A lysine on a helix of Stage V sporulation protein S stood at the center of this site, within reach of both chains of an antibody Fv. All structures and binding effects described here were computed, and only experiments could confirm them.

Target sequence: MEAINGDKQVLRCKSSTDANKLAGSIHSTYQSNPTKDLFLRVIGAGALNQATKAVIISNKFFAKKGIVLAMQPSFQDTEDKTTVIELKVLFIRN

Starting antibody: VH: QVQLQQSGPGLVKPSGTLSLTCAVSGASITSGAWWSWVRQSPGRGLEWIGGIYYDGYTLYSPSLKSRVTMSVDQPKNQFSLHLTSVTAADTAVYYCARDYRGFDYWGQGTLVTVSS VL: DIQLTQSPSSLSVSVGDRVTITCRASQAIYYYLAWYQQKPGKAPKLLLYADNTLQSGVPSRFSGSGSGTDFTLTISSLQPEDFATYYCQHDDFKSFFGGGTKVEIK

A model of the two together, with the target as the first chain:
């Protein structure tokens, strides 16, 4: 999983994605670049389910740091004209 | 005031199971903290055993994960540790702790001796 | 997995001394180092978390510094109640403790 551009980071998610590993990637990406926007890109219901689970798991890890995770969904078009869902991960300090 | 009260036997036979419970008062176990167990053997430092979130999601120390289980009893506001197949090397003082921006509250400690 | 190495393993010091304890991590860690004080027969007490944030109720003579792999706990002027063993901890997904530093009277 890798960033698409310099001020936006995109992690791709498939229906086969391990939600625990994706949660780890969300955490390490935030630690490395806490000011950059983070998006989870999904195609189809299975991928959406795994991305949602990853955010649920990440939320537990961030809770003890006083941070709550939320998702802001959007439609995005890819270079090959495929419409996908991107979930912007919001890191909210309490 | 948050308090963690430990209970459980202080003597366990070799190859048996060490079982401890930590009762939480002054805070809810669902408060968004993690609930952890740590042990300390004589002459050794502190060793993290594992942590549990109130929904049952666990993380365990890599060195102990094959023998450790933890659980939460939300109605009783308690969490528990089970360590199987114990040997003399598991003799230690065991602590429960709340993990929220560090381990900010600790139980009083329980000396568990593994001996026939 | 993170291994933490504390040095020195023990110190002999006098009241009023400036005390420095180091903690070295086997790989870079960010924002999740904590420090604890433990007196005999008692549970550890949290002093600092998130590298250098002082826990409520802890005296300001305690401070933390460092980043990456090298971290330091400093007691600016040792008081009689500060004779204890001190532990560093990496408290992230999983948790790992240093081996401890015993601070004792000279």
């Amino acid at each position: 999983m890798e960033a698409i551009n310099g001020d936006k980071q995109v992690l791709r998610c498939k229906s086969s994605t391990d939600a625990n590993k994706l949660a780890g990637s969300i955490h390490s990406t935030y630690q490395s670049n806490p000011t950059k926007d983070l998006f989870l890109r999904v195609i189809g219901a299975g991928a959406l389910n795994q991305a949602t689970k990853a955010v649920i798991i990440s939320n537990k890890f961030f809770a003890k740091k006083g941070i709550v995770l939320a998702m802001q969904p959007s439609f995005q078009d890819t270079e090959d004209k495929t419409t996908v869902i991107e979930l912007k991960v919001l890191f909210i300090r309490n | 005031q948050v308090q963690l009260q430990q209970s459980g036997p202080g003597l366990v036979k070799p190859s048996g199971t060490l079982s401890l419970t930590c009762a939480v008062s002054g805070a809810s176990i669902t408060s968004g903290a993690w609930w952890s167990w740590v042990r300390q053997s004589p002459g050794r430092g502190l060793e993290w055993i594992g942590g549990i979130y109130y929904d049952g999601y666990t993380l365990y120390s890599p060195s102990l994960k094959s023998r450790v289980t933890m659980s939460v009893d939300q109605p009783k506001n308690q969490f528990s540790l089970h360590l199987t197949s114990v040997t003399a090397a598991d003799t230690a003082v065991y602590y429960c702790a709340r993990d929220y921006r560090g381990f900010d509250y600790w139980g009083q400690g329980t000396l568990v001796t593994v001996s026939s | 997995d993170i291994q933490l190495t504390q040095s020195p393993s023990s110190l002999s010091v006098s009241v009023g001394d400036r005390v420095t304890i180091t903690c070295r991590a086997s790989q870079a860690i960010y924002y999740y180092l904590a420090w604890y004080q433990q007196k005999p027969g008692k549970a550890p007490k949290l002093l600092l978390y998130a590298d250098n944030t002082l826990q409520s109720g802890v005296p300001s003579r305690f401070s933390g510094s460092g980043s990456g792999t090298d971290f330091t706990l400093t007691i600016s002027s040792l008081q009689p109640e500060d004779f204890a063993t001190y532990y560093c901890q990496h408290d992230d997904f999983k948790s790992f403790f240093g081996g401890g530093t015993k601070v004792e009277i000279k």

Numbering runs sequentially along each chain, without an antibody scheme. That lysine, target Lys64, initially formed salt bridges with heavy-chain Asp99 and light-chain Asp91. Heavy-chain Trp34 lay against it and against target Lys60 and Phe61. Each step mutated the best design so far, called the parent.

Step 1 combined heavy-chain p.Asp99Arg with light-chain p.Tyr30Gln and p.Phe93Gln, and was predicted to destabilize the complex greatly. In the parent, light-chain Tyr30 had a backbone hydrogen bond to target Gln31, and light-chain Phe93 covered target Gly24, His27 and Phe61. The variant could not be placed reliably, but turning the CDR-H3 partner of target Lys64 positive plausibly introduced repulsion.

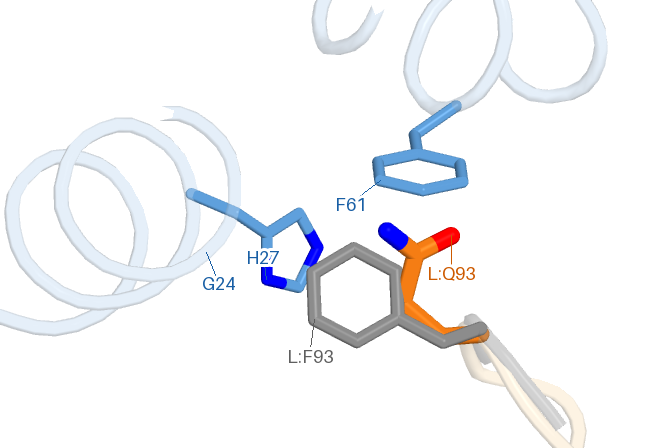
Light-chain p.Phe93Gln is overlaid on the parent's pose, with the old side chain gray, the new one orange and target Gly24, His27 and Phe61 blue. Here and below, any dashes link polar atoms that lie close in one sampled model; only those that persist from model to model count as bonds in the text.

In step 2, heavy-chain p.Tyr53His and p.Asp55Lys with light-chain p.Asp91Pro gave a large predicted destabilization. No dependable pose emerged. The two aspartates, in CDR-H2 and CDR-L3, had paired with target Lys60 and Lys64 respectively, so lost charge complementarity may have contributed.

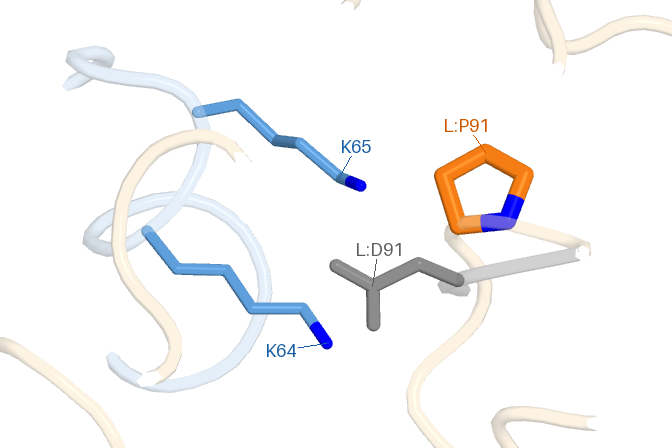
Light-chain p.Asp91Pro is overlaid on the parent's pose beside target Lys64 and Lys65.

Step 3, heavy-chain p.Gly32Gln and p.Arg101Pro, was predicted to destabilize the complex. The CDR-H1 glycine had only grazed the target, whereas the CDR-H3 arginine had bonded backbone to backbone with target Lys64. Proline restricts the backbone and lacks an amide hydrogen, so it may have disrupted that bond, though the variant's placement was uncertain.

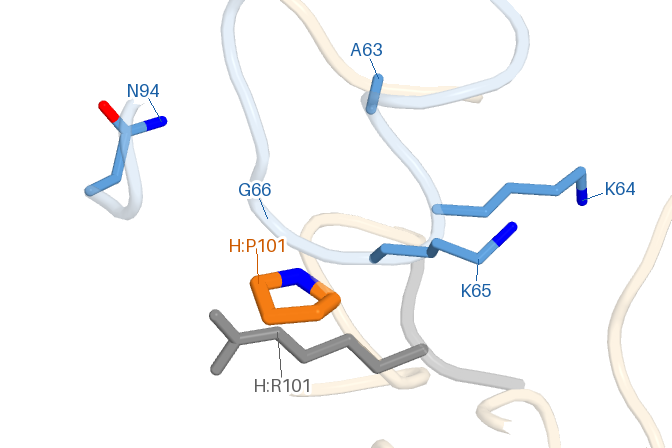
Heavy-chain p.Arg101Pro appears with target Lys64, Lys65 and Asn94.

Step 4, light-chain p.Phe93Leu, was predicted to stabilize the complex and became the parent. The smaller CDR-L3 side chain left target Gly24 but still met His27 and Phe61. Light-chain Tyr32 and Asp92 gained hydrogen bonds to target Gln31, while others to target His27 and Asn20 disappeared. Leucine perhaps let the loops settle differently while preserving hydrophobic contact.

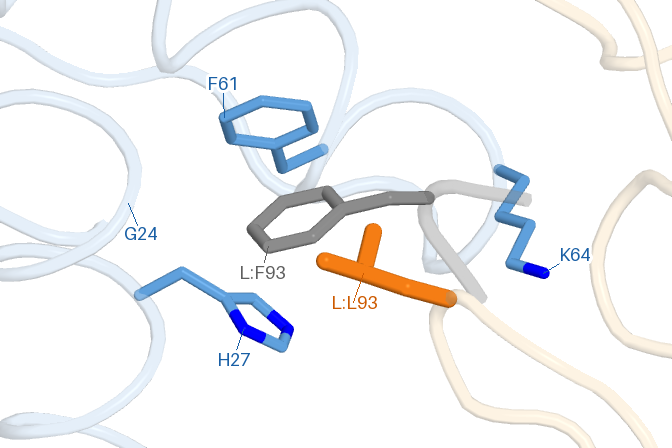
Light-chain p.Phe93Leu is shown with target Gly24, His27, Phe61 and Lys64.

Step 5 paired heavy-chain p.Leu59Tyr with light-chain p.Lys94Pro; the complex was predicted to be stabilized, and both were kept. Neither position, in CDR-H2 and CDR-L3, touched the target consistently before or after. Nearby, light-chain Asp91 gained a backbone hydrogen bond to target Lys64, and light-chain Tyr32 shifted from target Gln31 to target Tyr30. An indirect effect on loop shape is possible, but neither mutation was isolated.

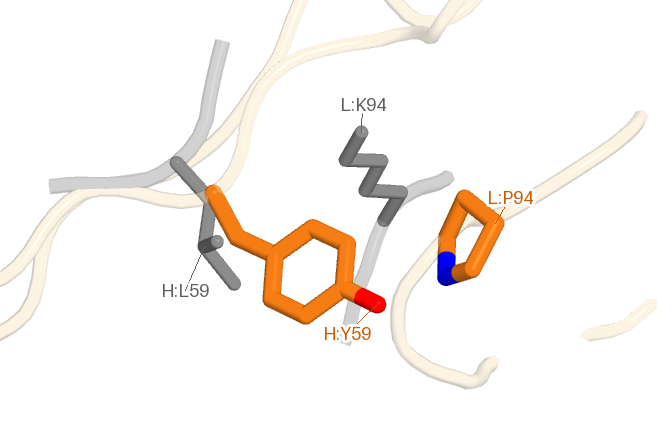
Heavy-chain p.Leu59Tyr and light-chain p.Lys94Pro appear with no target residue close enough to draw.

Heavy-chain p.Tyr57His and light-chain p.Tyr30Glu, in step 6, were predicted to destabilize the complex. The CDR-H2 histidine stayed against target Lys60 and Phe61, even adding a hydrogen bond to the lysine. In CDR-L1, however, both the glutamate and its neighbor Tyr31 lost contact with target Pro34, which may have outweighed that gain.

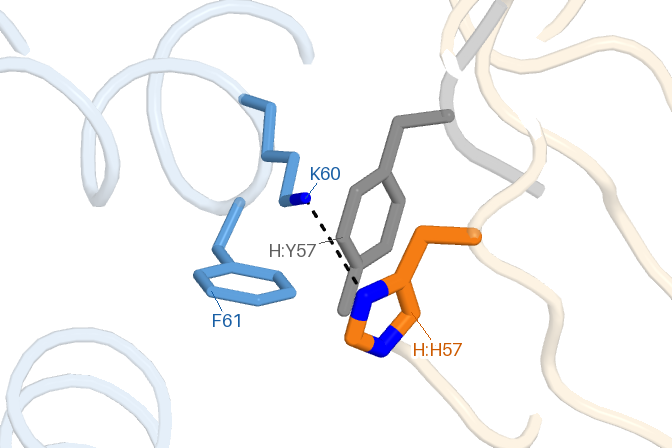
Heavy-chain p.Tyr57His is shown beside target Lys60 and Phe61.

Step 7, heavy-chain p.Gly32Asp, left predicted stability about unchanged and was not kept. The aspartate rested on target Ala63, which glycine had only brushed, but formed no salt bridge.

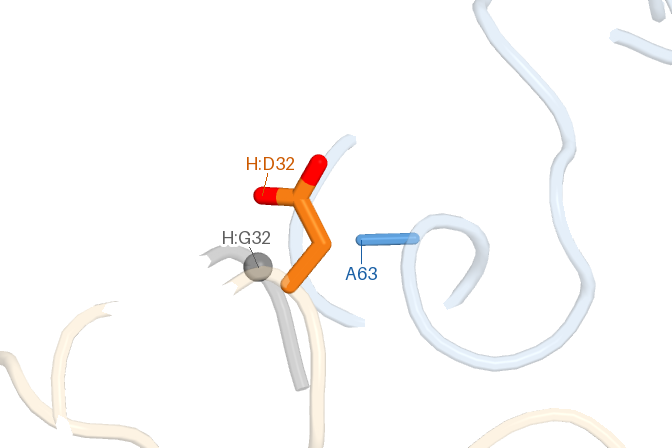
Heavy-chain p.Gly32Asp appears next to target Ala63.

Step 8 brought heavy-chain p.Tyr53Gln and p.Tyr100Gln with light-chain p.Leu93Ser, and was predicted to destabilize the complex severely. CDR-H3 lost the tyrosine's packing on target Ala63 and Lys64. The CDR-H2 glutamine and CDR-L3 serine hydrogen-bonded to target Lys60 and Lys64 respectively, apparently a poor trade for nonpolar surface. Lysine has a long hydrocarbon stem, and covering it can matter alongside bonding its tip.

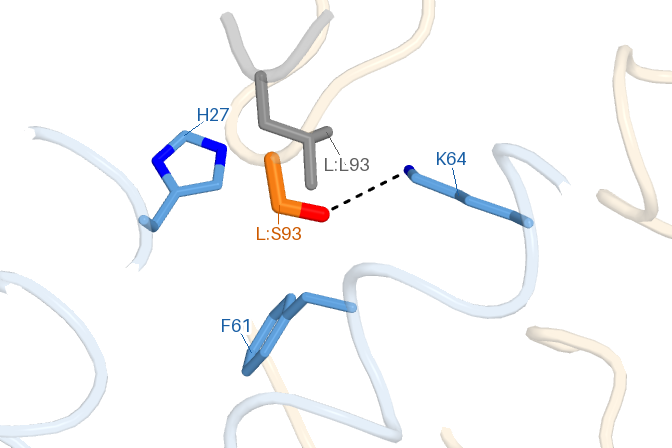
Light-chain p.Leu93Ser is shown with target His27, Phe61 and Lys64.

In step 9, light-chain p.Tyr30Lys and p.Tyr31Thr made little predicted difference, and the parent stayed. Both CDR-L1 tyrosines had touched target Pro34. The threonine let go, but the lysine kept that contact and hydrogen-bonded to the backbone of target Ser32, perhaps compensating.

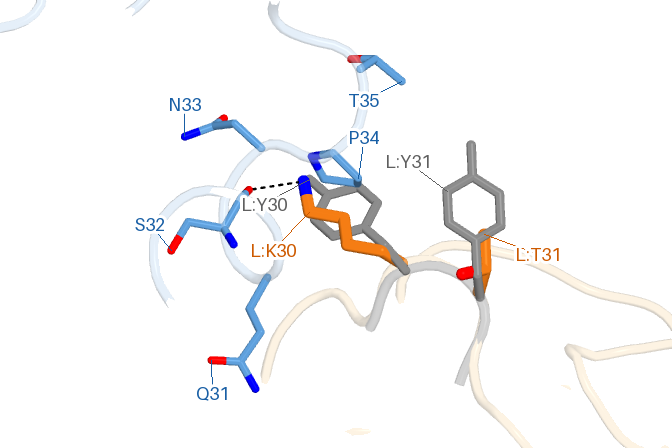
Light-chain p.Tyr30Lys and p.Tyr31Thr appear with target Gln31 through Thr35.

Step 10, heavy-chain p.Arg101Asn with light-chain p.Tyr30Val, was predicted to destabilize the complex. Valine still touched target Pro34. Asparagine preserved the backbone bond to target Lys64 but lost the longer arginine's bond to target Asn94. The salt bridge with target Lys65 also passed from light-chain Asp92 to Asp91, and light-chain Leu93 left target Lys64, so several causes were possible.

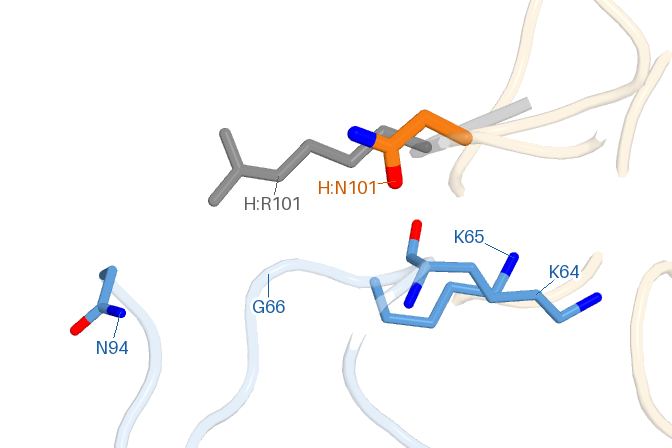
Heavy-chain p.Arg101Asn is shown with target Lys64, Lys65, Gly66 and Asn94.

Heavy-chain p.Tyr54Glu, in step 11, was predicted to be roughly neutral and was not adopted. Neither side chain at this CDR-H2 position made lasting contact with the target.

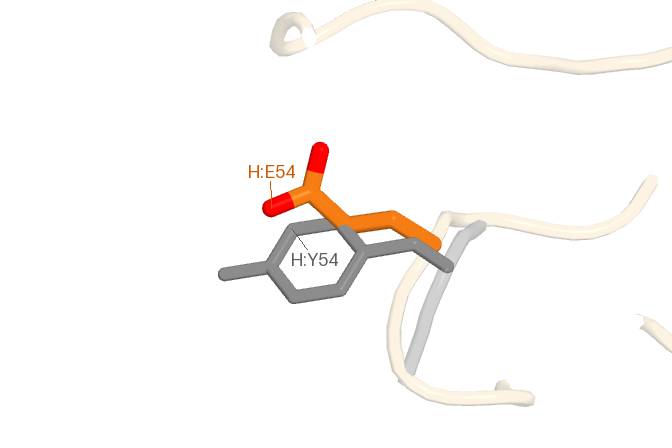
Heavy-chain p.Tyr54Glu appears with no target residue in range.

With heavy-chain p.Tyr100Phe and light-chain p.Leu93Met, step 12 was predicted to destabilize the complex. Phenylalanine kept contact with target Lys64 but lost Ala63. Methionine touched target Phe61 and Lys64 but lacked the parent leucine's backbone hydrogen bond to target Gln31. Either conservative swap could have carried the cost.

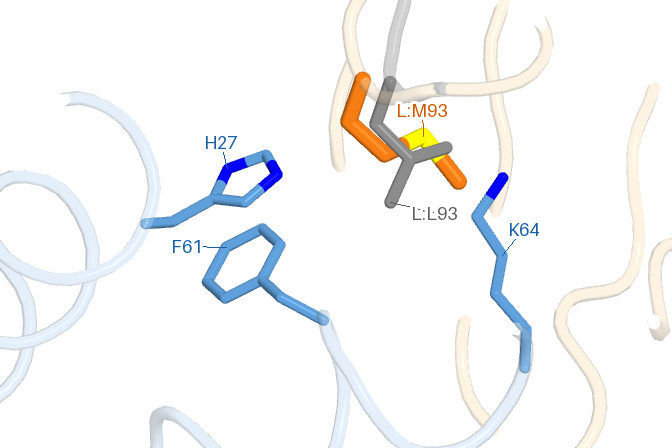
Light-chain p.Leu93Met is shown beside target His27, Phe61 and Lys64.

Step 13 combined heavy-chain p.Gly32Asp with light-chain p.Tyr31Ile and p.Asp51Ala, was predicted to stabilize the complex, and supplied the new parent. The new aspartate again met target Ala63. Isoleucine left target Pro34 and only skimmed Arg93, while the CDR-L2 position remained out of contact. Light-chain Tyr30 gained target Thr35, and light-chain Asp92 lost its bond to target His27. Because p.Gly32Asp alone had been neutral, the light-chain mutations probably contributed, though the contacts did not clearly show how.

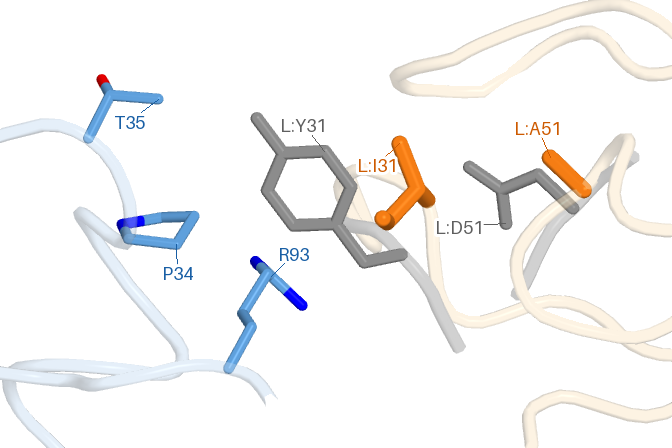
Light-chain p.Tyr31Ile and p.Asp51Ala appear with target Pro34, Thr35 and Arg93.

In step 14, heavy-chain p.Trp34Tyr with light-chain p.Tyr30Trp and p.Asp92Trp was predicted to destabilize the complex strongly. The smaller CDR-H1 ring kept its hydrogen bond to the backbone of target Lys60 but no longer reached Phe61. CDR-L3 lost the aspartate's salt bridge to target Lys65 and hydrogen bond to Gln31. Both new tryptophans packed broadly, yet that bulk apparently could not replace the lost interactions.

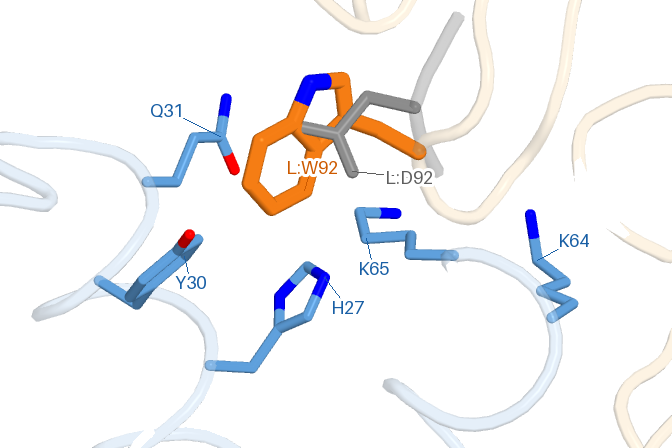
Light-chain p.Asp92Trp is shown among target His27, Tyr30, Gln31, Lys64 and Lys65.

Step 15, heavy-chain p.Tyr53His with light-chain p.Asp91Glu, hardly altered predicted stability, so the parent remained. Histidine lay against target Lys60 as tyrosine had. Glutamate lost the salt bridge and backbone bond to target Lys64, and the contacts did not explain why this was tolerated.

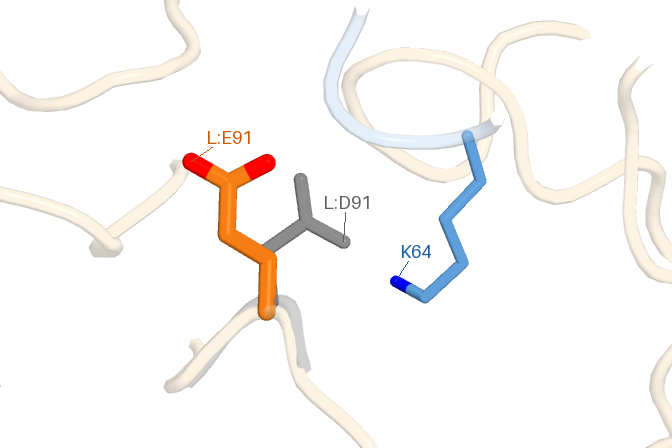
Light-chain p.Asp91Glu appears beside target Lys64.

For light-chain p.Asn52Gly, in step 16, the prediction was essentially no change, and the parent was retained. This CDR-L2 position had no persistent target contact with either residue.

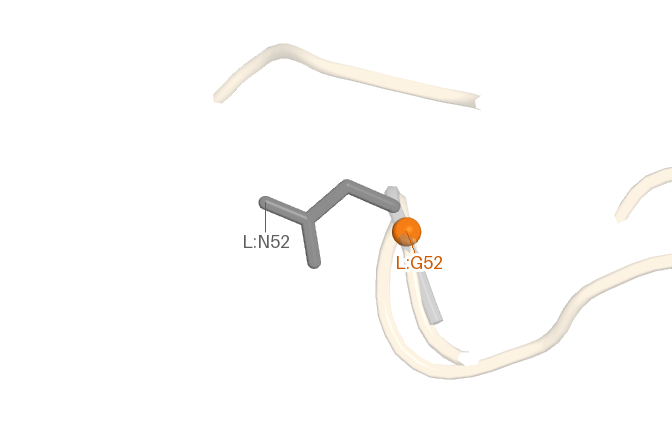
Light-chain p.Asn52Gly is shown with no target residue nearby.

Step 17 joined heavy-chain p.Arg101Leu to light-chain p.Tyr30Trp and p.Tyr32Gly, and was predicted to destabilize the complex greatly. Leucine kept the backbone bond to target Lys64, and tryptophan found new packing. Glycine, however, erased a CDR-L1 side chain that had hydrogen-bonded to target Tyr30 and Arg93 and rested against target Tyr30 and Lys65. That loss was a likely contributor, although it was not tested alone.

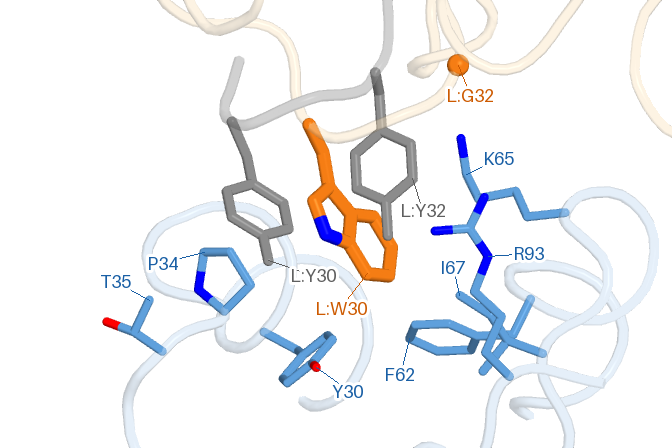
Light-chain p.Tyr30Trp and p.Tyr32Gly appear with target Tyr30, Pro34, Lys65 and Arg93.

The best design overall came from step 13 and was predicted to form a far more stable complex than the starting antibody. It carried heavy-chain p.Gly32Asp and p.Leu59Tyr with light-chain p.Tyr31Ile, p.Asp51Ala, p.Phe93Leu and p.Lys94Pro, and its interface was modelled with confidence.

Final antibody: VH: QVQLQQSGPGLVKPSGTLSLTCAVSGASITSDAWWSWVRQSPGRGLEWIGGIYYDGYTYYSPSLKSRVTMSVDQPKNQFSLHLTSVTAADTAVYYCARDYRGFDYWGQGTLVTVSS VL: DIQLTQSPSSLSVSVGDRVTITCRASQAIYIYLAWYQQKPGKAPKLLLYAANTLQSGVPSRFSGSGSGTDFTLTISSLQPEDFATYYCQHDDLPSFFGGGTKVEIK

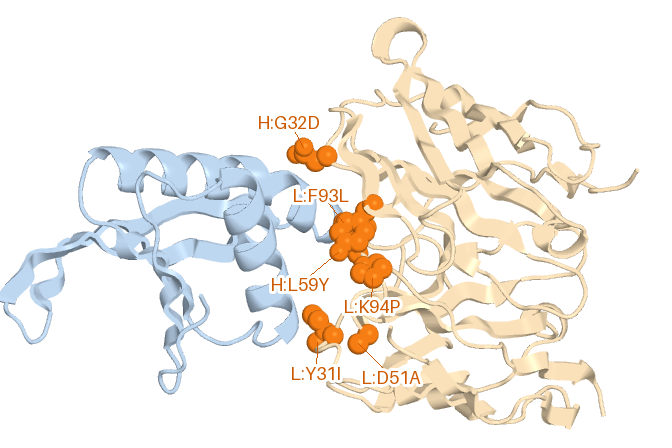
The whole final complex shows the target in pale blue, the antibody in pale orange and the mutated side chains as orange spheres.

The predictions favored a binder that met the target's lysines with acids at their tips and rings along their stems. Heavy-chain Asp55 paired with target Lys60, heavy-chain Asp99 and the seemingly more replaceable light-chain Asp91 with target Lys64, and light-chain Asp92 with target Lys65. Heavy-chain Trp34, Tyr53, Tyr57 and Tyr100 and light-chain Tyr32 supplied the rings, while heavy-chain Arg101 held the target's backbone. Light-chain position 93 did best with leucine, the only gain traced to a single mutation.

The predictions disfavored combinations that reversed those acids' charges, put proline at backbone-bonding positions, or replaced central packing residues with small or polar ones, although grouped mutations left individual blame uncertain. Heavy-chain position 54 and light-chain position 52 tolerated change, and an added hydrogen bond or a larger ring did not by itself signal a more stable predicted complex.